# Side-chain changes in a nanobody against GloC

The site on hydroxyacylglutathione hydrolase GloC, from a Candidatus Acetothermia bacterium, poses a mixed chemical problem. Its loops offer backbone groups that need hydrogen-bond partners, while its helices place aromatic rings close to both acidic and basic side chains. A binder has to cover the nonpolar surface without stranding the polar groups.

Target sequence, possibly one domain of the protein: MVFQVLETPGHTPGSVTFKSGGMLFTGDTLFAGSCGRTDFPGGDWRAMLASLKRLYELPGEFKVYPGHEWTTTLGDERRTNCFMRQALDEA

Starting nanobody, the first lead: EVQLVESGGGLVQPGGSLRLSCTASGMISKYYSMGWYRQAPGNQRELAATISSYDYTYYADSVKGRFTISRDKNTVYLQMNSLKPEDTAVYYCHLNSPGYSRYNLQYWGQGTQVTVSS

The predicted pose of the binder on its target:
């Protein structure tokens, strides 16, 4: 299994998302209906918006495995996640 | 943590209106999304509408044009117009908070029954 590393800062400057086949492991960047906090030291809301936009723009469909328990799909999040919609508008 | 206090459910005739409200209190993030899921008997819980702390909104296709979500500080309102029997469900207030892997990201209200029947 091959993993591609995507830089998705926002929660921390070093936050990444792992991509493998039809799967995304989004850590503390994208959650079902939410996103990672940016109010800890090193967090950056504008970086989070840019990272969410990067994930939005990935071609195709992915099952999303956040660092937290709830799984989702990128298609569902593109359609329903208000933080991803904000990112598309403002990032 | 975060507490959600919701109200506004009830029995209404088809074509009628109801307004749900939900107030969030406690340790509320600057960036959050609040809204309403609904669950009819025998069905999975489905997202009806959400609004973010920056007023970005989402509506399910089944409610677009009939429901309006709005926010005043930490209180979110769902104005439900032109209600149909298909809108009959328990409506749960829901808050999504930005988080990290060891914290709860979601909070739920107790649910309020909305019944649309003649």

All structures and outcomes here come from computation, with nothing measured at the bench. Numbering runs sequentially along each chain rather than following an antibody scheme, and every change is to the nanobody.

## 1. T57S and S101G

Together, T57S in CDR2 and S101G in CDR3 are predicted to impair binding. In the current lead, these positions hydrogen-bond through backbone to target R85 and D28, respectively. The variant has no reliable pose, and since smaller side chains need not break backbone bonds, the contacts leave the result unexplained.

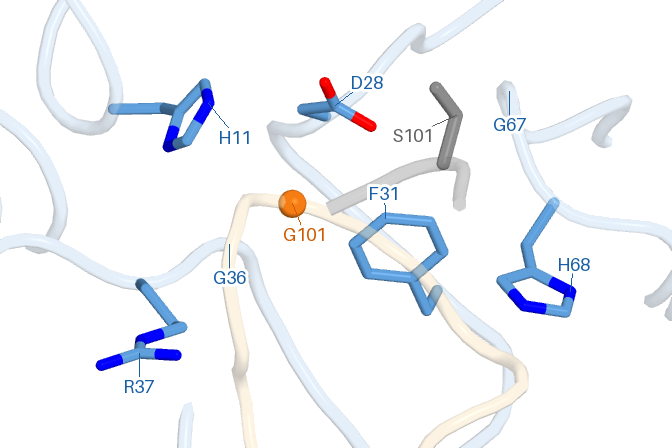
S101G overlaid on the lead's pose near target D28, R37 and H68, with the old side chain gray, the new one orange and target residues blue. These views use one predicted model apiece and draw its polar contacts as dashes; a bond that most other predictions lack is treated as absent in the text.

## 2. S97R and Y100L

The calculation disfavors this CDR3 pair, S97R and Y100L. S97 makes a backbone hydrogen bond with target S34, and Y100 rests against target H11, R37 and F40. No dependable pose emerges; added bulk at 97 or the missing ring at 100 could be responsible.

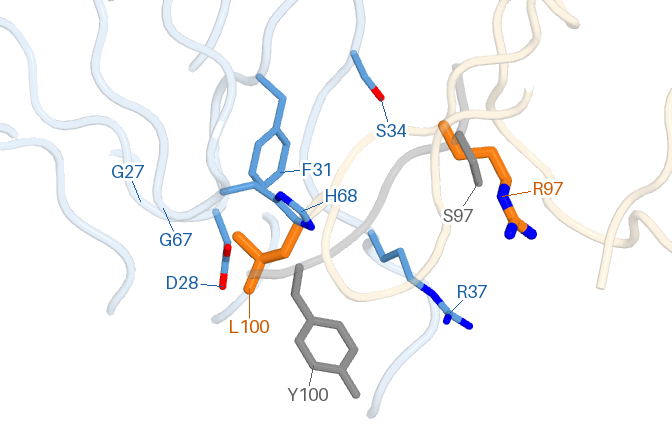
S97R and Y100L overlaid on the lead's pose near target S34, R37 and H68.

## 3. Y31T, Y56D and P98S

Combining Y31T, Y56D and P98S is predicted to impair binding. Y31 in CDR1 covers target W45, Y56 in CDR2 hydrogen-bonds to target D89 and E90, and P98 in CDR3 touches target C35, R37 and F83. The new pose is uncertain. Aspartate may be repelled by the two acids, but all three changes shed packing surface.

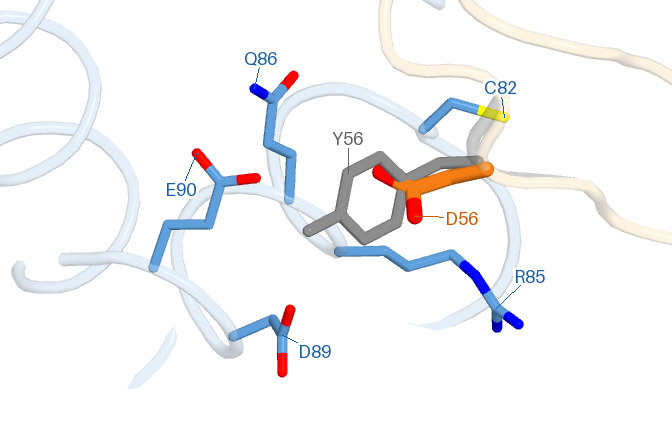
Y56D overlaid on the lead's pose beside target Q86, D89 and E90.

## 4. L105K

L105K in CDR3 is disfavored by the calculation. The leucine lies against target F31 and H68, whereas the lysine variant finds no convincing pose. A charged amine plausibly suits this ring-lined spot less well than a hydrocarbon.

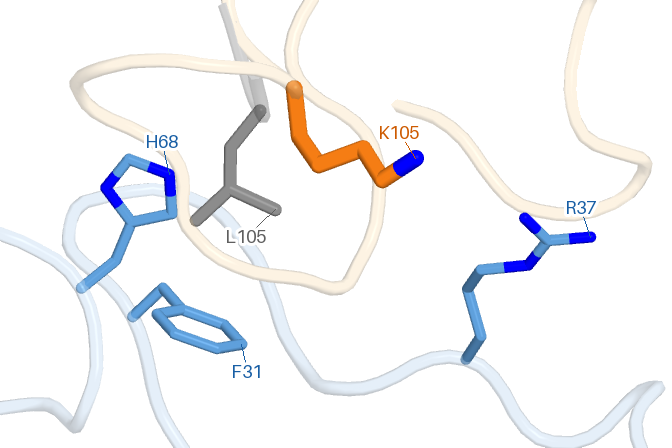
L105K overlaid on the lead's pose near target F31, R37 and H68.

## 5. P98V and Q106R

P98V and Q106R, both in CDR3, are predicted to improve binding, and this variant becomes the current lead. Valine keeps proline's contacts and adds target G36. Where glutamine only grazes target A32 and W70, arginine packs against both, hydrogen-bonds to the A32 backbone and forms a salt bridge with target E69. Nanobody S101 also trades target D28 for H68. The arginine contacts suggest an explanation, though the pair shares the credit.

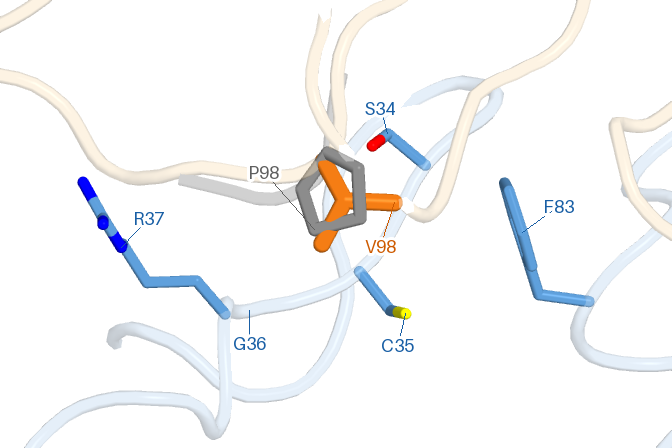
P98V among target C35, G36, R37 and F83.

## 6. Y54R

Y54R in CDR2 leaves predicted binding about the same and is not kept. Arginine preserves tyrosine's contact with target Q86 and adds a salt bridge to target E90. Meanwhile V98 and Y100 lose some packing, which may offset the gain.

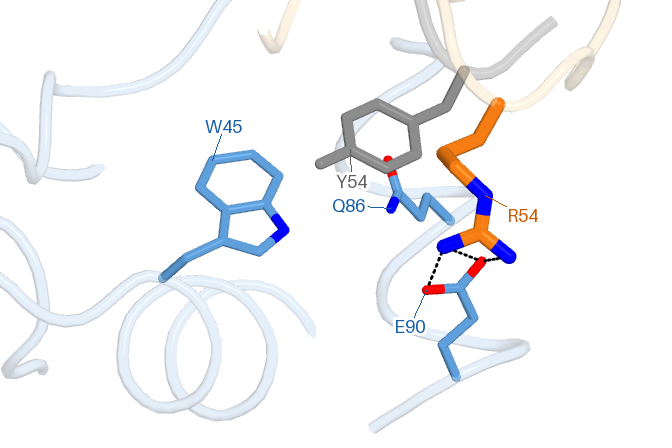
Y54R near target W45, Q86 and E90.

## 7. S33Y, S97D and N104D

The calculation strongly disfavors S33Y, S97D and N104D together, leaving no reliable pose. In the current lead, S33 in CDR1 brushes target G33 and F83. In CDR3, S97 has its backbone bond with target S34, and N104 lacks a steady partner. Crowding from the ring and the added negative charge are both possible causes.

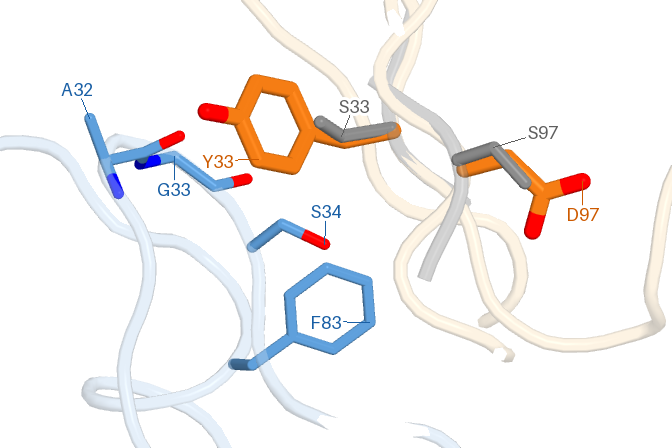
S33Y and S97D overlaid on the lead's pose near target G33, S34 and F83.

## 8. Y32T and Y56S

A large predicted loss of binding follows Y32T with Y56S, and the pose is unresolved. Y32 in CDR1 scarcely reaches target F83, but Y56 lies along target C82, R85, Q86 and D89 and hydrogen-bonds to D89 and E90. Serine is probably too short to do the same, although Y32T may also contribute.

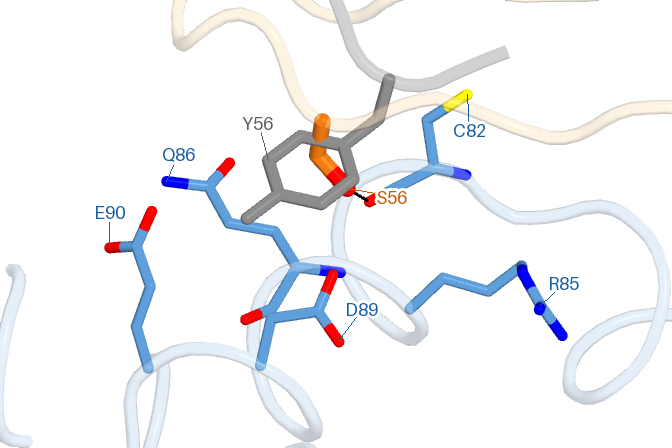
Y56S near target R85, Q86, D89 and E90.

## 9. S97L and G99Y

S97L with G99Y is predicted to impair binding. Both original CDR3 residues bind through backbone, S97 to target S34 and G99 to target C35. The variant cannot be placed with confidence; larger side chains may obstruct this close approach.

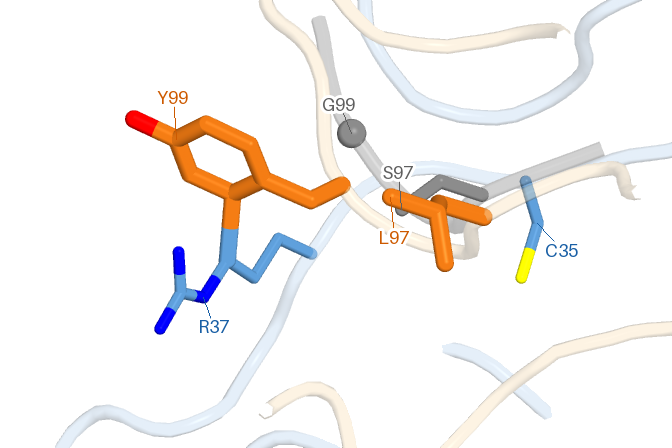
S97L and G99Y near target C35 and R37.

## 10. Y54M and T57I

The calculation is indifferent to Y54M with T57I, so the current lead stands. Methionine touches target Q86 as tyrosine does, and position 57 goes from faint contact to a backbone hydrogen bond with target R85. Neither CDR2 position appears to demand its original side chain.

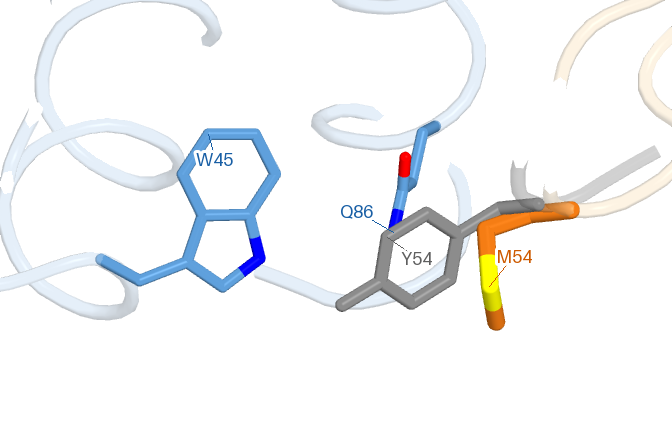
Y54M near target W45 and Q86.

## 11. R106I

R106I is disfavored by the calculation and yields no trustworthy pose. Isoleucine can supply neither the salt bridge to target E69 nor the side-chain hydrogen bond to target A32. This suggests that arginine's polar tip matters, beyond its packing against target W70.

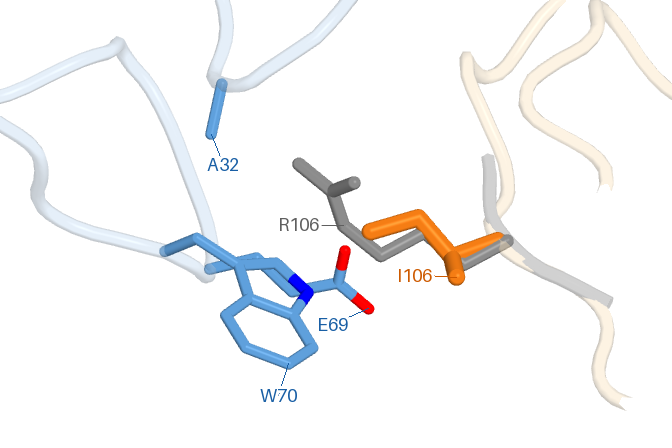
R106I overlaid on the lead's pose beside target A32, E69 and W70.

## 12. Y31S and G99L

Y31S with G99L is predicted to impair binding severely. Serine removes the ring that covers target W45, and leucine adds bulk where glycine pairs with the target C35 backbone. With no settled pose, the two effects cannot be separated.

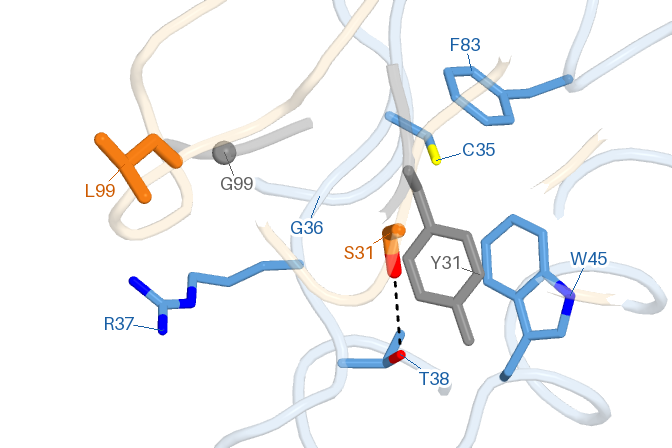
Y31S and G99L near target C35, R37 and W45.

## 13. Y100N

Y100N alone is predicted to impair binding, and its pose is uncertain. The CDR3 tyrosine spans target H11, D28, R37 and F40. Asparagine may be too small to replace that broad surface, or may hold the loop differently.

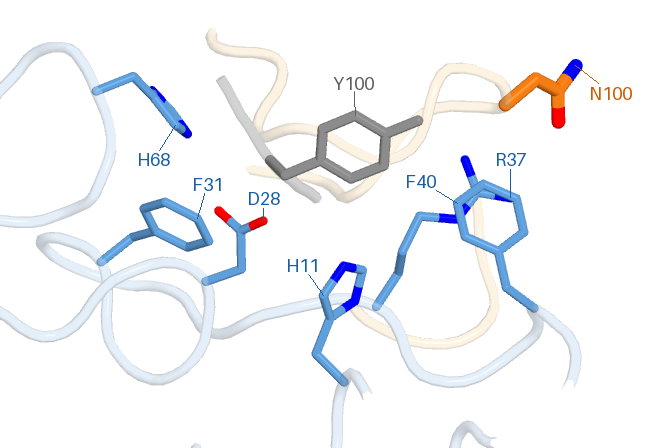
Y100N overlaid on the lead's pose near target H11, D28, R37 and F40.

## 14. G99V, S101I and R106Y

The calculation disfavors the combination of G99V, S101I and R106Y. The nanobody adopts a different pose, in which position 99 loses target C35 and position 101 leaves target H68 to graze W45. Y106 meets the target C35 backbone and R37, giving up arginine's salt bridge. These new contacts apparently fail to compensate for the old ones.

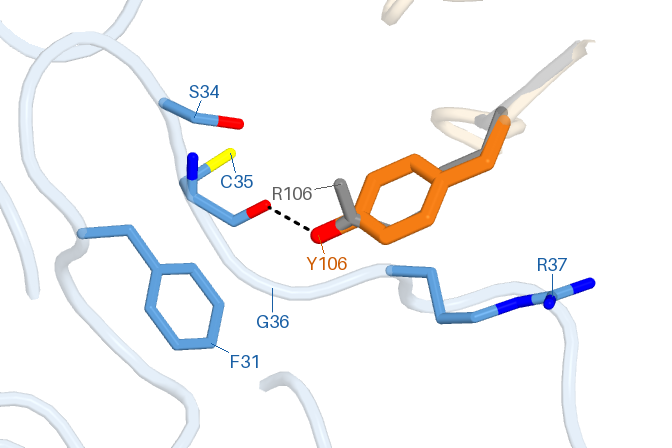
R106Y near target C35 and R37, with the earlier binder overlaid on the new pose.

## 15. S33Y

On its own, S33Y is strongly disfavored by the calculation, again without a credible pose. Serine only skims target G33 and F83, so the likely problem is lack of room for a ring. This change could by itself account for the loss in variant 7.

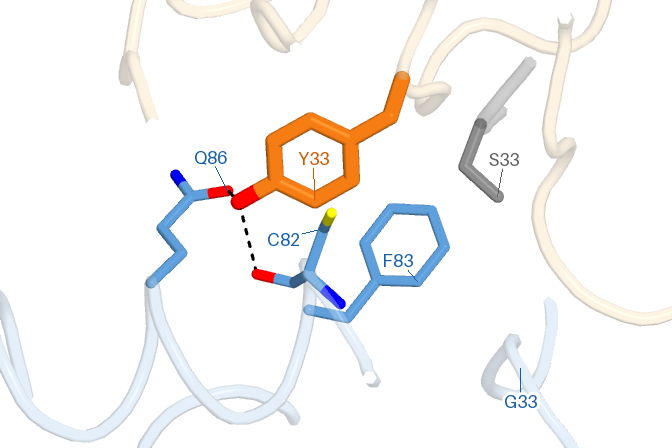
S33Y near target G33, C82 and F83.

## 16. Y31I, Y58Q and R106F

Predicted binding is impaired by Y31I, Y58Q and R106F together. They remove the ring against target W45, the CDR2 ring against target R79 and T80, and the charge paired with target E69. The pose is unreliable, and any of these losses could matter.

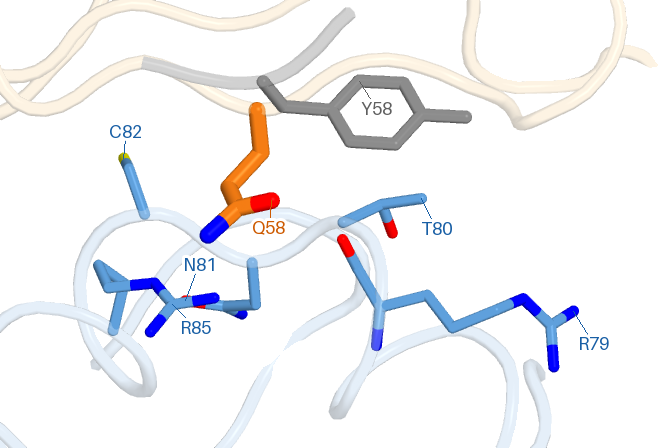
Y58Q near target R79, T80 and C82.

## 17. S52N

S52N in CDR2 is favored by the calculation and joins the current lead. Serine touches only target C82; asparagine also reaches F83 and hydrogen-bonds to Q86, so a slightly longer polar group seems to fit better. Elsewhere, Y54 gains target W45, and Y58 and G99 bond to target R79 and R37, respectively, while Y56 and Y100 lose some packing.

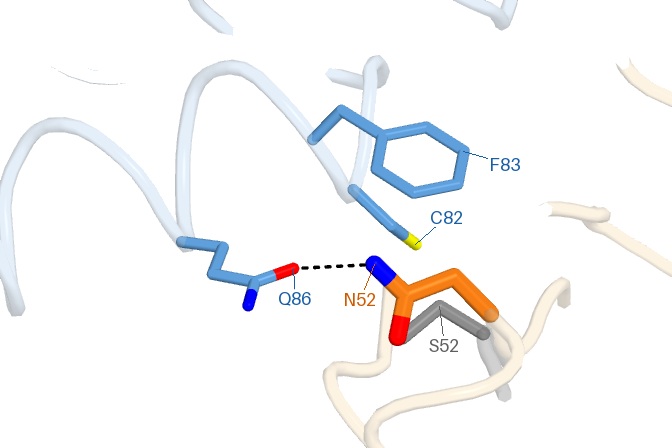
S52N beside target C82, F83 and Q86.

## 18. T50H

T50H in CDR2 is predicted to impair binding greatly. Threonine sits at the edge of contact with target T80 and C82, whereas histidine meets target G33 in a different pose. The ring probably does not fit the original arrangement.

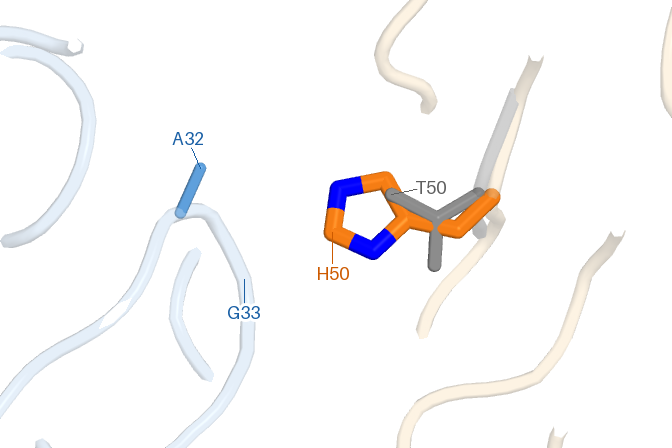
T50H near target A32 and G33, with the earlier binder overlaid on the new pose.

## 19. Y54R, T57S and S101G

Y54R, T57S and S101G together are predicted to improve binding, and all are kept. R54 gives up target W45 and F83, retains Q86 and forms a salt bridge with E90. S57 remains peripheral, while G101 gains a backbone hydrogen bond with target R37. Nanobody N96 picks up a bond to target S34, and Y58 loses its bond to R79. These changes are neutral or disfavored in variants 6 and 1, so their benefit seems to depend on the combination or on the changes kept since.

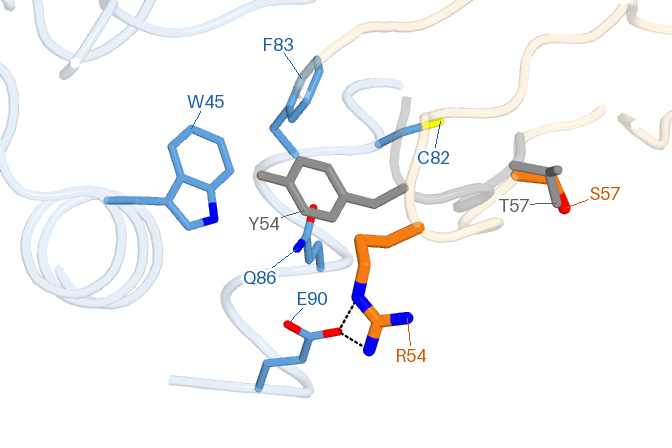
Y54R and T57S near target C82, Q86 and E90.

## What the predictions favor

Variant 19 is the best design overall, carrying S52N, Y54R, T57S, P98V, S101G and Q106R. Its modelled interface is confident, and its predicted binding is far better than the starting nanobody's.

Final sequence: EVQLVESGGGLVQPGGSLRLSCTASGMISKYYSMGWYRQAPGNQRELAATINSRDYSYYADSVKGRFTISRDKNTVYLQMNSLKPEDTAVYYCHLNSVGYGRYNLRYWGQGTQVTVSS

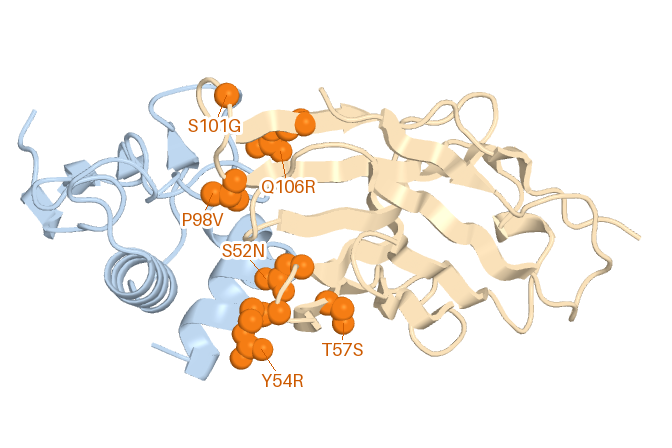
The final complex, with the target pale blue, the nanobody pale orange and side chains that differ from the start as orange spheres.

Along the target's helices, the predictions favor an amide at nanobody position 52 for C82 and Q86, and tyrosine at 56 for D89 and E90. Tyrosines at 31 and 58 cover target W45 and R79/T80, though neither is tested alone. Positions 54 and 57 are more permissive, with arginine at 54 able to pair with target E90.

At the target's loops, the favored design puts arginine at 106 against E69 and the A32 backbone, compact valine at 98 against C35 and R37, and asparagines at 96 and 104 beside S34. Y100 and L105 are worth retaining because single replacements are disfavored, even though neither is prominent in the final interface.

The clearest things to avoid are rings at nanobody positions 33 and 50 and a nonpolar residue at 106. Enlarging S97 or G99 and shortening Y56 also look unfavorable, although that evidence comes only from combined changes.